Scientist: The binder is a nanobody, numbered sequentially along its chain, and the target is a response regulatory domain-containing protein from Spirosomataceae.

Target: MKRVLIIDDEEDICILLQRYLSKNSMDVSYENTLTDGLTAIKRTKPDVVLLDNNLPDGLGINHINSIKTQFPEIKVYMISAYSSLQNEATQNGADRFIPKPFELSTIVNLIK

Starting nanobody: EVQLVESGGGLVQAGGSLRLSCVASGIPLDDLVIAWYRQPPGNERDWVATIYEDISIKADSVKGRFTVSRDNAKNTLYLQMNSLEPEDTATYYCWDYDNQIWGQGTLVTVSS

Computed backbone of the complex, before any changes:
Amino acid sequence: MKRVLIIDDEEDICILLQRYLSKNSMDVSYENTLTDGLTAIKRTKPDVVLLDNNLPDGLGINHINSIKTQFPEIKVYMISAYSSLQNEATQNGADRFIPKPFELSTIVNLIK
Amino acid sequence: EVQLVESGGGLVQAGGSLRLSCVASGIPLDDLVIAWYRQPPGNERDWVATIYEDISIKADSVKGRFTVSRDNAKNTLYLQMNSLEPEDTATYYCWDYDNQIWGQGTLVTVSS
Repeated sequence: MKRVLIIDDEEDICILLQRYLSKNSMDVSYENTLTDGLTAIKRTKPDVVLLDNNLPDGLGINHINSIKTQFPEIKVYMISAYSSLQNEATQNGADRFIPKPFELSTIVNLIK
Repeated sequence: EVQLVESGGGLVQAGGSLRLSCVASGIPLDDLVIAWYRQPPGNERDWVATIYEDISIKADSVKGRFTVSRDNAKNTLYLQMNSLEPEDTATYYCWDYDNQIWGQGTLVTVSS
């Protein structure tokens, strides 16, 4: 069972993703701030992190490299409404880039 | 057997409004993750909106103009479409993410 951590300040998106991914046999949690998300990564060491960029306490893209360096087995998928960030996210080590708004089946297919 | 049946399509003038219905049978609607899609003539299906309980996400192209709602007593999902433009002309489908079932579609034509 894949363990997924969502880091996104939009609570409704987190709840919808948690519901759908959990129905697809995933263990899903979420945090609404970058600080809480980074703490949860260290505590739980999820298989996949879905990382939003615009968080109330910082930019997710600035932390991709440190996450991948400390936890190289964790997959980091960046989510953003700004497709122009895709190249920078990849250069920082993101395993995937997911544009917002997203179709739910796309995310399930990427994680399986 | 789960079935989805769309209705309410038709011809409408630009700037007008239309409400589509998607009636579910064979399973209660209230616990499903359901979406509206549309297929413009000669094009692929485009995602419009997804709803689970009171939570919805919408494509940018319809944000502020379209509203998704449901009536559990009638086991029906609604798509309220306002400020319609010719670019909204399409066959509209509902999609059940949980059971992976499409409805038959209902045609909306928006004239200038």

How does it sit?

Colleague: All structures and outcomes here are computed, not measured. The nanobody's CDR2 lies against a target helix bearing Asp12, Ile15, Leu16 and Arg19. In CDR3, Asp98 forms salt bridges with target Arg19 and Lys23, while framework residues meet target Pro101 and Glu103. Each round mutates the baseline, the best design so far.

Scientist: We begin with D31W/T50Y. Asp31 in CDR1 has a backbone hydrogen bond to target Arg19, and Thr50 in CDR2 grazes target Leu104. What happens?

Colleague: The pair ranks worse, with no reliable placement on the target. Either bulky ring might crowd the interface.

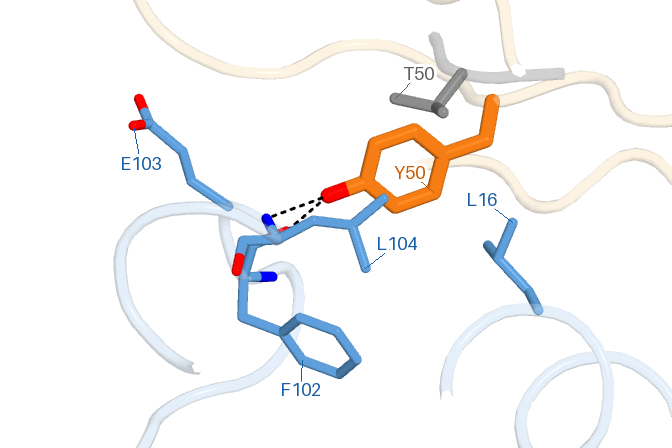
T50Y near target Leu16, Glu103 and Leu104, with the old side chain gray, the new one orange and target residues blue. The close-ups each come from a single predicted structure, whose polar contacts are dashed; the text goes by what most predictions agree on, which may be fewer bonds.

Scientist: And D31N/I55M? Besides Asp31, it changes Ile55 in CDR2, which rests on target Asp12 and Ile15.

Colleague: It is predicted to diminish binding, and the pose becomes uncertain. Flexible methionine may fit less snugly than branched isoleucine, though the mutations can't be separated here.

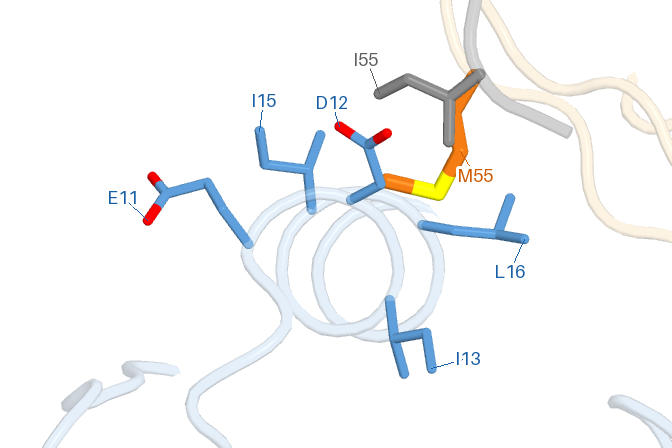
I55M overlaid on the baseline pose, near target Asp12, Ile15 and Leu16.

Scientist: What about D31K/I57V? Asp31 reverses charge, and Ile57 in CDR2 leans on target Leu16.

Colleague: This ranks worse, without a dependable pose. Lysine could repel target Arg19, or the shorter valine could lose hydrophobic contact.

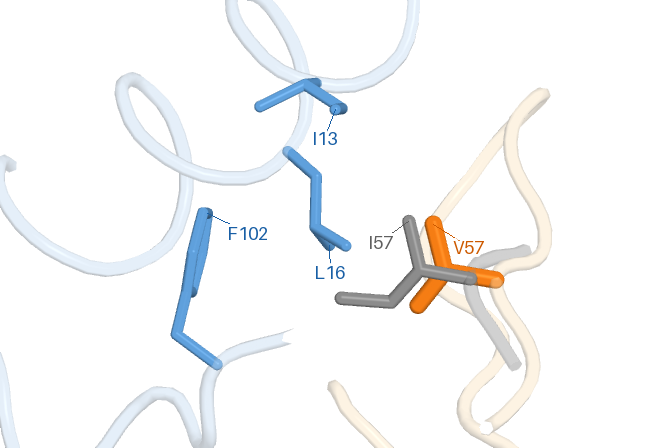
I57V overlaid on the baseline pose, near target Ile13 and Leu16.

Scientist: In Y52T/Y97F, Tyr52 in CDR2 covers target Leu16 and Arg19, while Tyr97 in CDR3 meets target Tyr20 and Leu104. How does that fare?

Colleague: It ranks far worse, and no clear docking emerges. I suspect the lost ring at 52, the more drastic change, but that is inference.

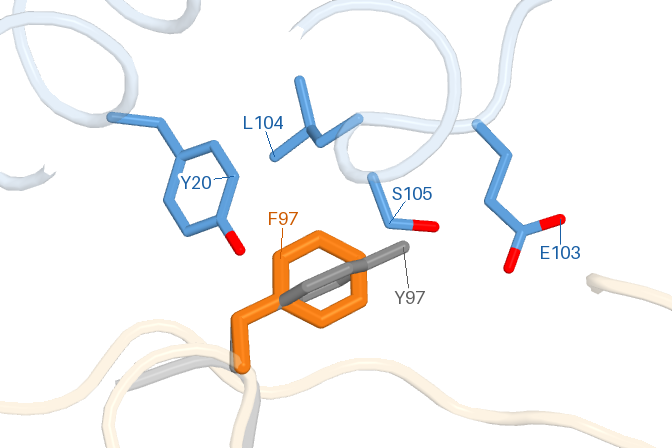
Y97F overlaid on the baseline pose, near target Tyr20, Glu103, Leu104 and Ser105.

Scientist: Does I55N alone change much, at that contact with target Asp12 and Ile15?

Colleague: It is predicted to diminish binding sharply, leaving the placement unresolved. A polar amide is probably a poor partner for the target's hydrophobic Ile15.

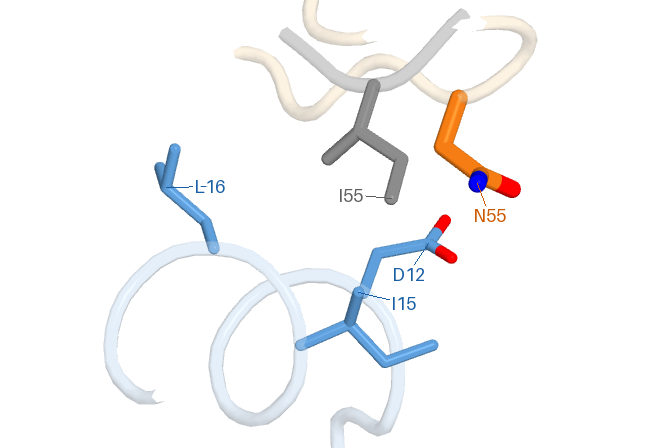
I55N beside target Asp12, Ile15 and Leu16.

Scientist: Y52V/I55P replaces Tyr52 and Ile55, which together span the target helix from Asp12 to Arg19. The result?

Colleague: The variant ranks far worse and has no trustworthy pose. Both side chains shrink, likely uncovering the helix, and proline may also distort CDR2.

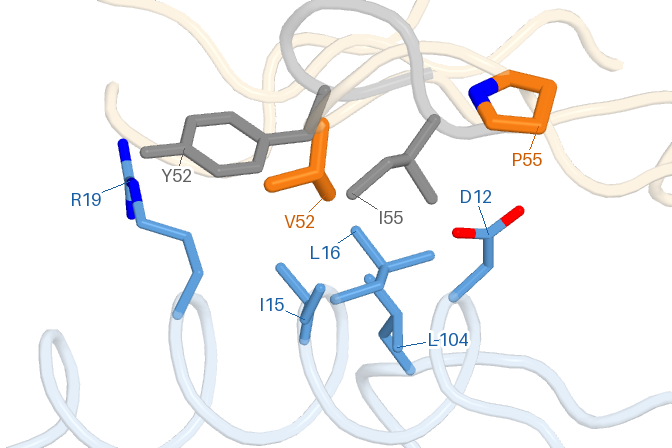
Y52V/I55P overlaid on the baseline pose, near target Ile15, Leu16 and Arg19.

Scientist: How about L32Y/I55Y? Leu32 in CDR1 just brushes target Arg19, and Ile55 again sits on target Asp12 and Ile15.

Colleague: That ranks worse, with its position on the target in doubt. Tyrosine may be too large at either site.

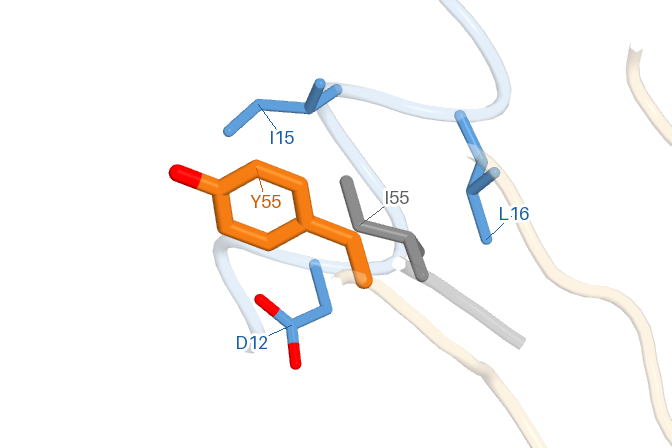
I55Y beside target Asp12, Ile15 and Leu16.

Scientist: Ser56 in CDR2 makes no lasting contact with the target. What does S56A do?

Colleague: It ranks about the same. Alanine also stays clear, so the hydroxyl seems dispensable. The baseline is still the starting design.

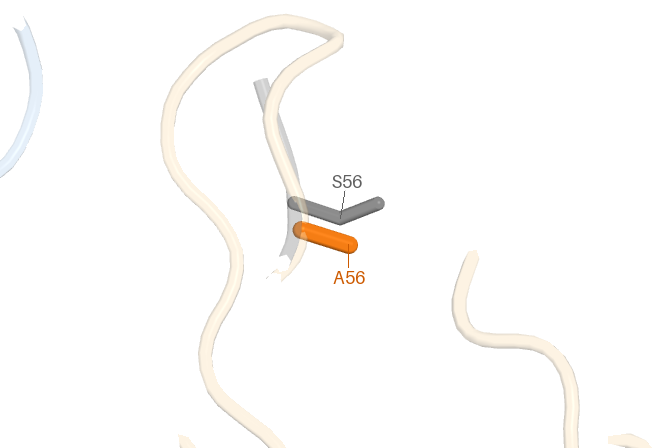
S56A, with no target residue close enough to draw.

Scientist: P28T/V33A changes CDR1, where Pro28 has no stable contact and Val33 presses against target Arg19. What is predicted?

Colleague: The pair ranks better and becomes the baseline. Thr28 stays off the target, while Ala33 meets target Tyr20. Tyr52 gains that partner too, as Tyr97 loses it. Ile55 trades target Asp12 for Leu16 and Arg19, and the nanobody's Tyr37 stops nestling against target Glu103. A smaller residue at 33 may let the helix settle differently, though Thr28 could contribute.

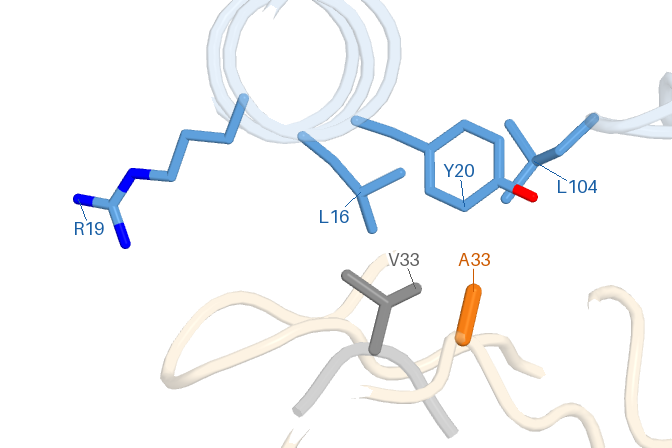
V33A near target Leu16, Arg19 and Tyr20.

Scientist: Now Asp31's backbone bonds to target Lys23, and Ile57 touches target Asp12, Ile13 and Leu16. What of D31E/I57Y?

Colleague: Predicted binding is greatly diminished. Glu31 keeps the backbone bond, but Tyr57 lies on target Glu10 and Ile13, giving up Asp12 and Leu16. Trp95 in CDR3 also loses its hydrogen bond to target Glu103. The ring probably doesn't fit where isoleucine did, though it isn't tested alone.

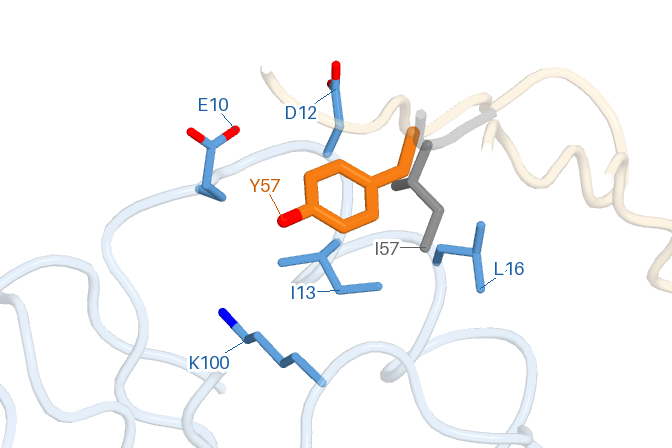
I57Y near target Glu10, Asp12, Ile13 and Leu16.

Scientist: Y52A/I57T changes that same Ile57, plus Tyr52, now against target Leu16, Arg19, Tyr20 and Lys23. Where does it land?

Colleague: It ranks far worse, with no convincing pose. Both mutations likely strip hydrophobic cover from target Leu16.

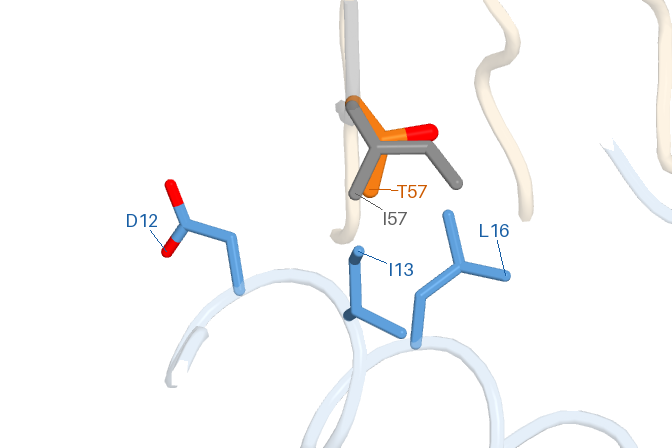
I57T overlaid on the baseline pose, near target Asp12, Ile13 and Leu16.

Scientist: And E53Y/I55Y? Glu53 in CDR2 forms a salt bridge with target Arg19, and Ile55 contacts target Ile15, Leu16 and Arg19.

Colleague: This one is predicted to diminish binding substantially, and its docking is unclear. The lost charge pair, crowding at 55, or both could be responsible.

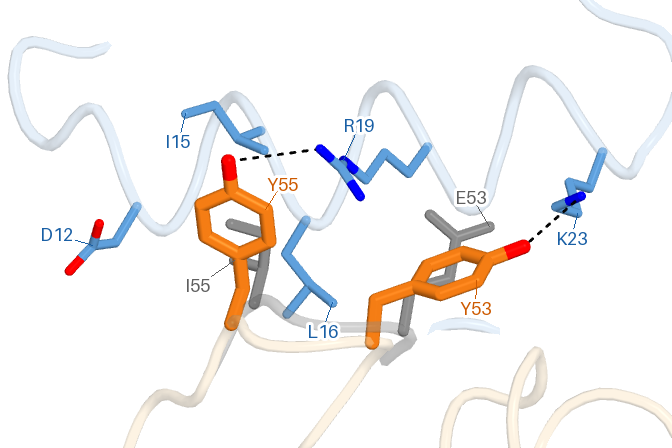
E53Y/I55Y near target Ile15, Leu16, Arg19 and Lys23.

Scientist: Next is Y52F/Y97D. Tyr52 covers target Leu16, Arg19, Tyr20 and Lys23, and Tyr97 rests on target Glu103 and Leu104. What follows?

Colleague: It ranks far better, and both mutations join the baseline. Phe52 keeps the same partners. Asp97 hydrogen-bonds to the backbone of target Leu104 and Ser105, and also bonds with and nestles against Ser105's side chain. A carboxylate suits the exposed backbone amides at the start of a helix. That may outweigh the nearby like charge of target Glu103 and the loss of Trp95's bond to it, but neither mutation is isolated.

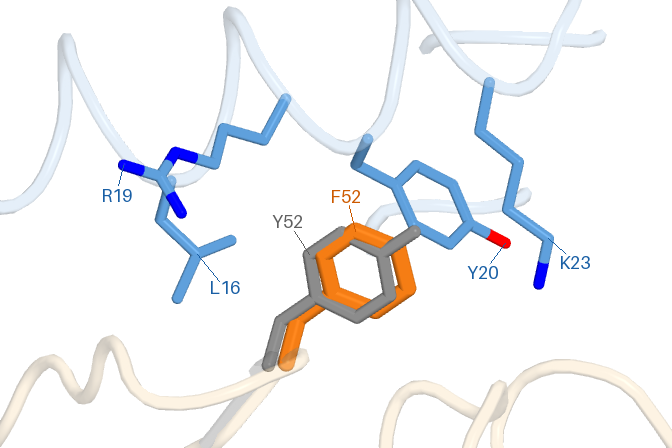
Y52F beside target Leu16, Arg19, Tyr20 and Lys23.

Scientist: What about L32P/S56R? Leu32 now skims target Lys23, and Ser56 lightly touches target Asp12 and Leu16.

Colleague: The pair ranks far worse. Pro32 loses contact, and Arg56 only grazes target Asp12. Glu53 gains packing against target Arg19, and Asp97 moves away from target Glu103. These shifts don't explain the drop; proline may disturb CDR1.

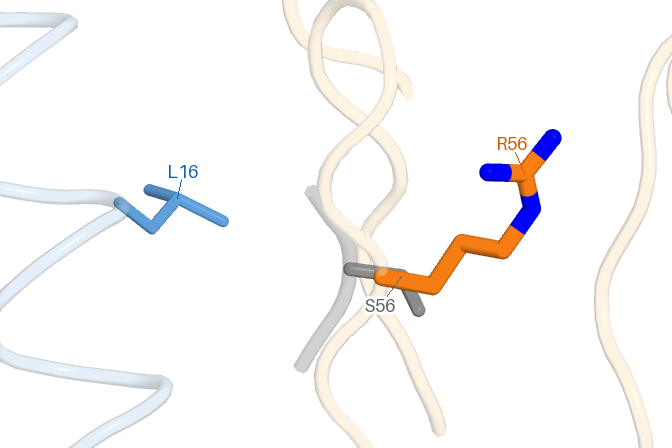
S56R near target Leu16.

Scientist: F52Y/S56I restores the hydroxyl on the ring over target Leu16, Arg19, Tyr20 and Lys23, and changes that lightly touching serine. How does it compare?

Colleague: It ranks worse. Tyr52 lacks the contact with target Lys23, and Ile56 merely brushes target Asp12, although Asp97 gains packing on target Leu104. Phenylalanine may suit this largely nonpolar spot better, or the bulk at 56 may be at fault.

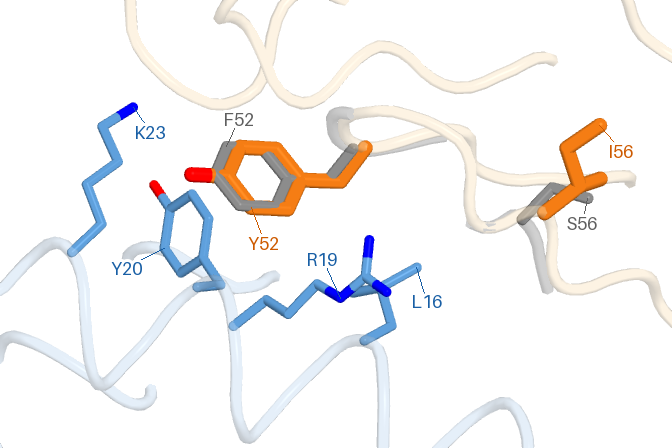
F52Y/S56I near target Leu16, Arg19, Tyr20 and Lys23.

Scientist: Ile34 in CDR1 has no persistent target contact. Does I34L matter?

Colleague: It is predicted to boost binding and is carried forward. Leu34 doesn't reach the target either, but Trp95 now lies against target Glu103. The effect is presumably indirect, through the nanobody's internal packing.

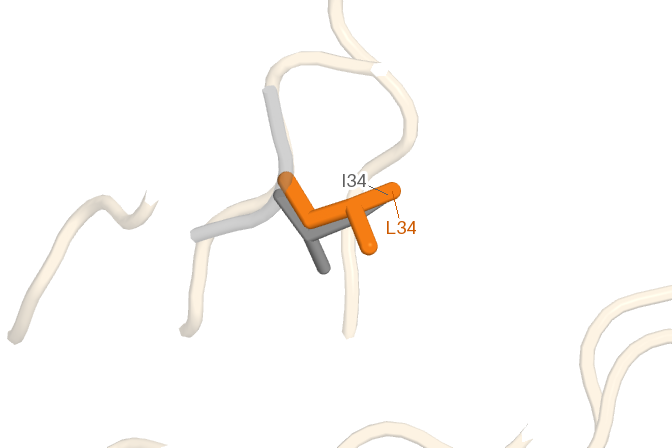
I34L, with no target residue near enough to draw.

Scientist: And D31N by itself, with Asp31 now only just touching target Lys23?

Colleague: The ranking is essentially unchanged, so the baseline stays. Asn31 makes a backbone hydrogen bond to target Lys23, to no evident benefit. That hints that methionine caused the drop in the D31N/I55M round, although the baseline differed.

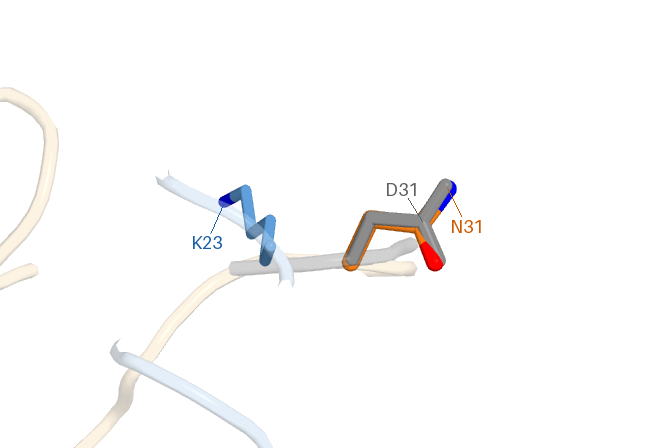
D31N beside target Lys23.

Scientist: Which design is best overall?

Colleague: The one carrying P28T/V33A/I34L/Y52F/Y97D. It ranks far better than the start, with a confidently predicted interface.

Final nanobody: EVQLVESGGGLVQAGGSLRLSCVASGITLDDLALAWYRQPPGNERDWVATIFEDISIKADSVKGRFTVSRDNAKNTLYLQMNSLEPEDTATYYCWDDDNQIWGQGTLVTVSS

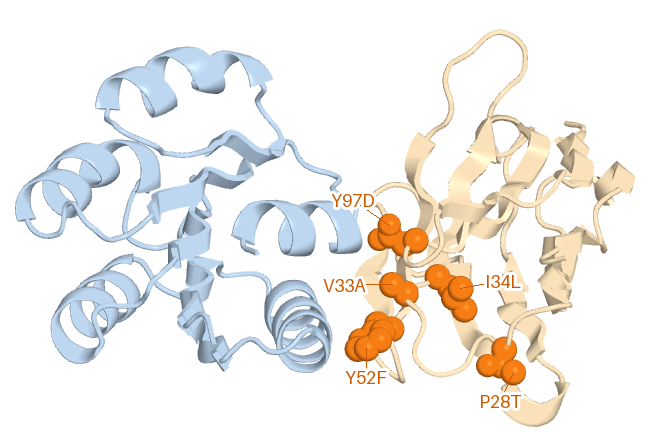
The final complex, with the target pale blue, the nanobody pale orange and side chains that differ from the start as orange spheres.

Scientist: So what does this target want from a binder?

Colleague: The predictions favor hydrophobic cover on the target helix running from Asp12 to Lys23. That means isoleucines at nanobody positions 55 and 57, an aromatic ring at 52, probably phenylalanine, and likely a small residue at 33. Acidic Glu53 and Asp54 pair with target Arg19, and Asp98 bonds to target Tyr20.

On the neighboring patch, they favor a hydrogen-bond acceptor such as Asp97 facing target Leu104 and Ser105. The nanobody's Gln100 also bonds to that serine, while Trp47 and Trp95 rest on target Pro101 and Glu103. Leucine at 34 appears to help from behind the interface.

They argue most directly against a polar replacement like asparagine at 55. On the weaker evidence of paired mutations, avoid losing the ring at 52, resizing 55 or 57, removing the charge at 53, and placing bulky residues at 56 or proline at 32.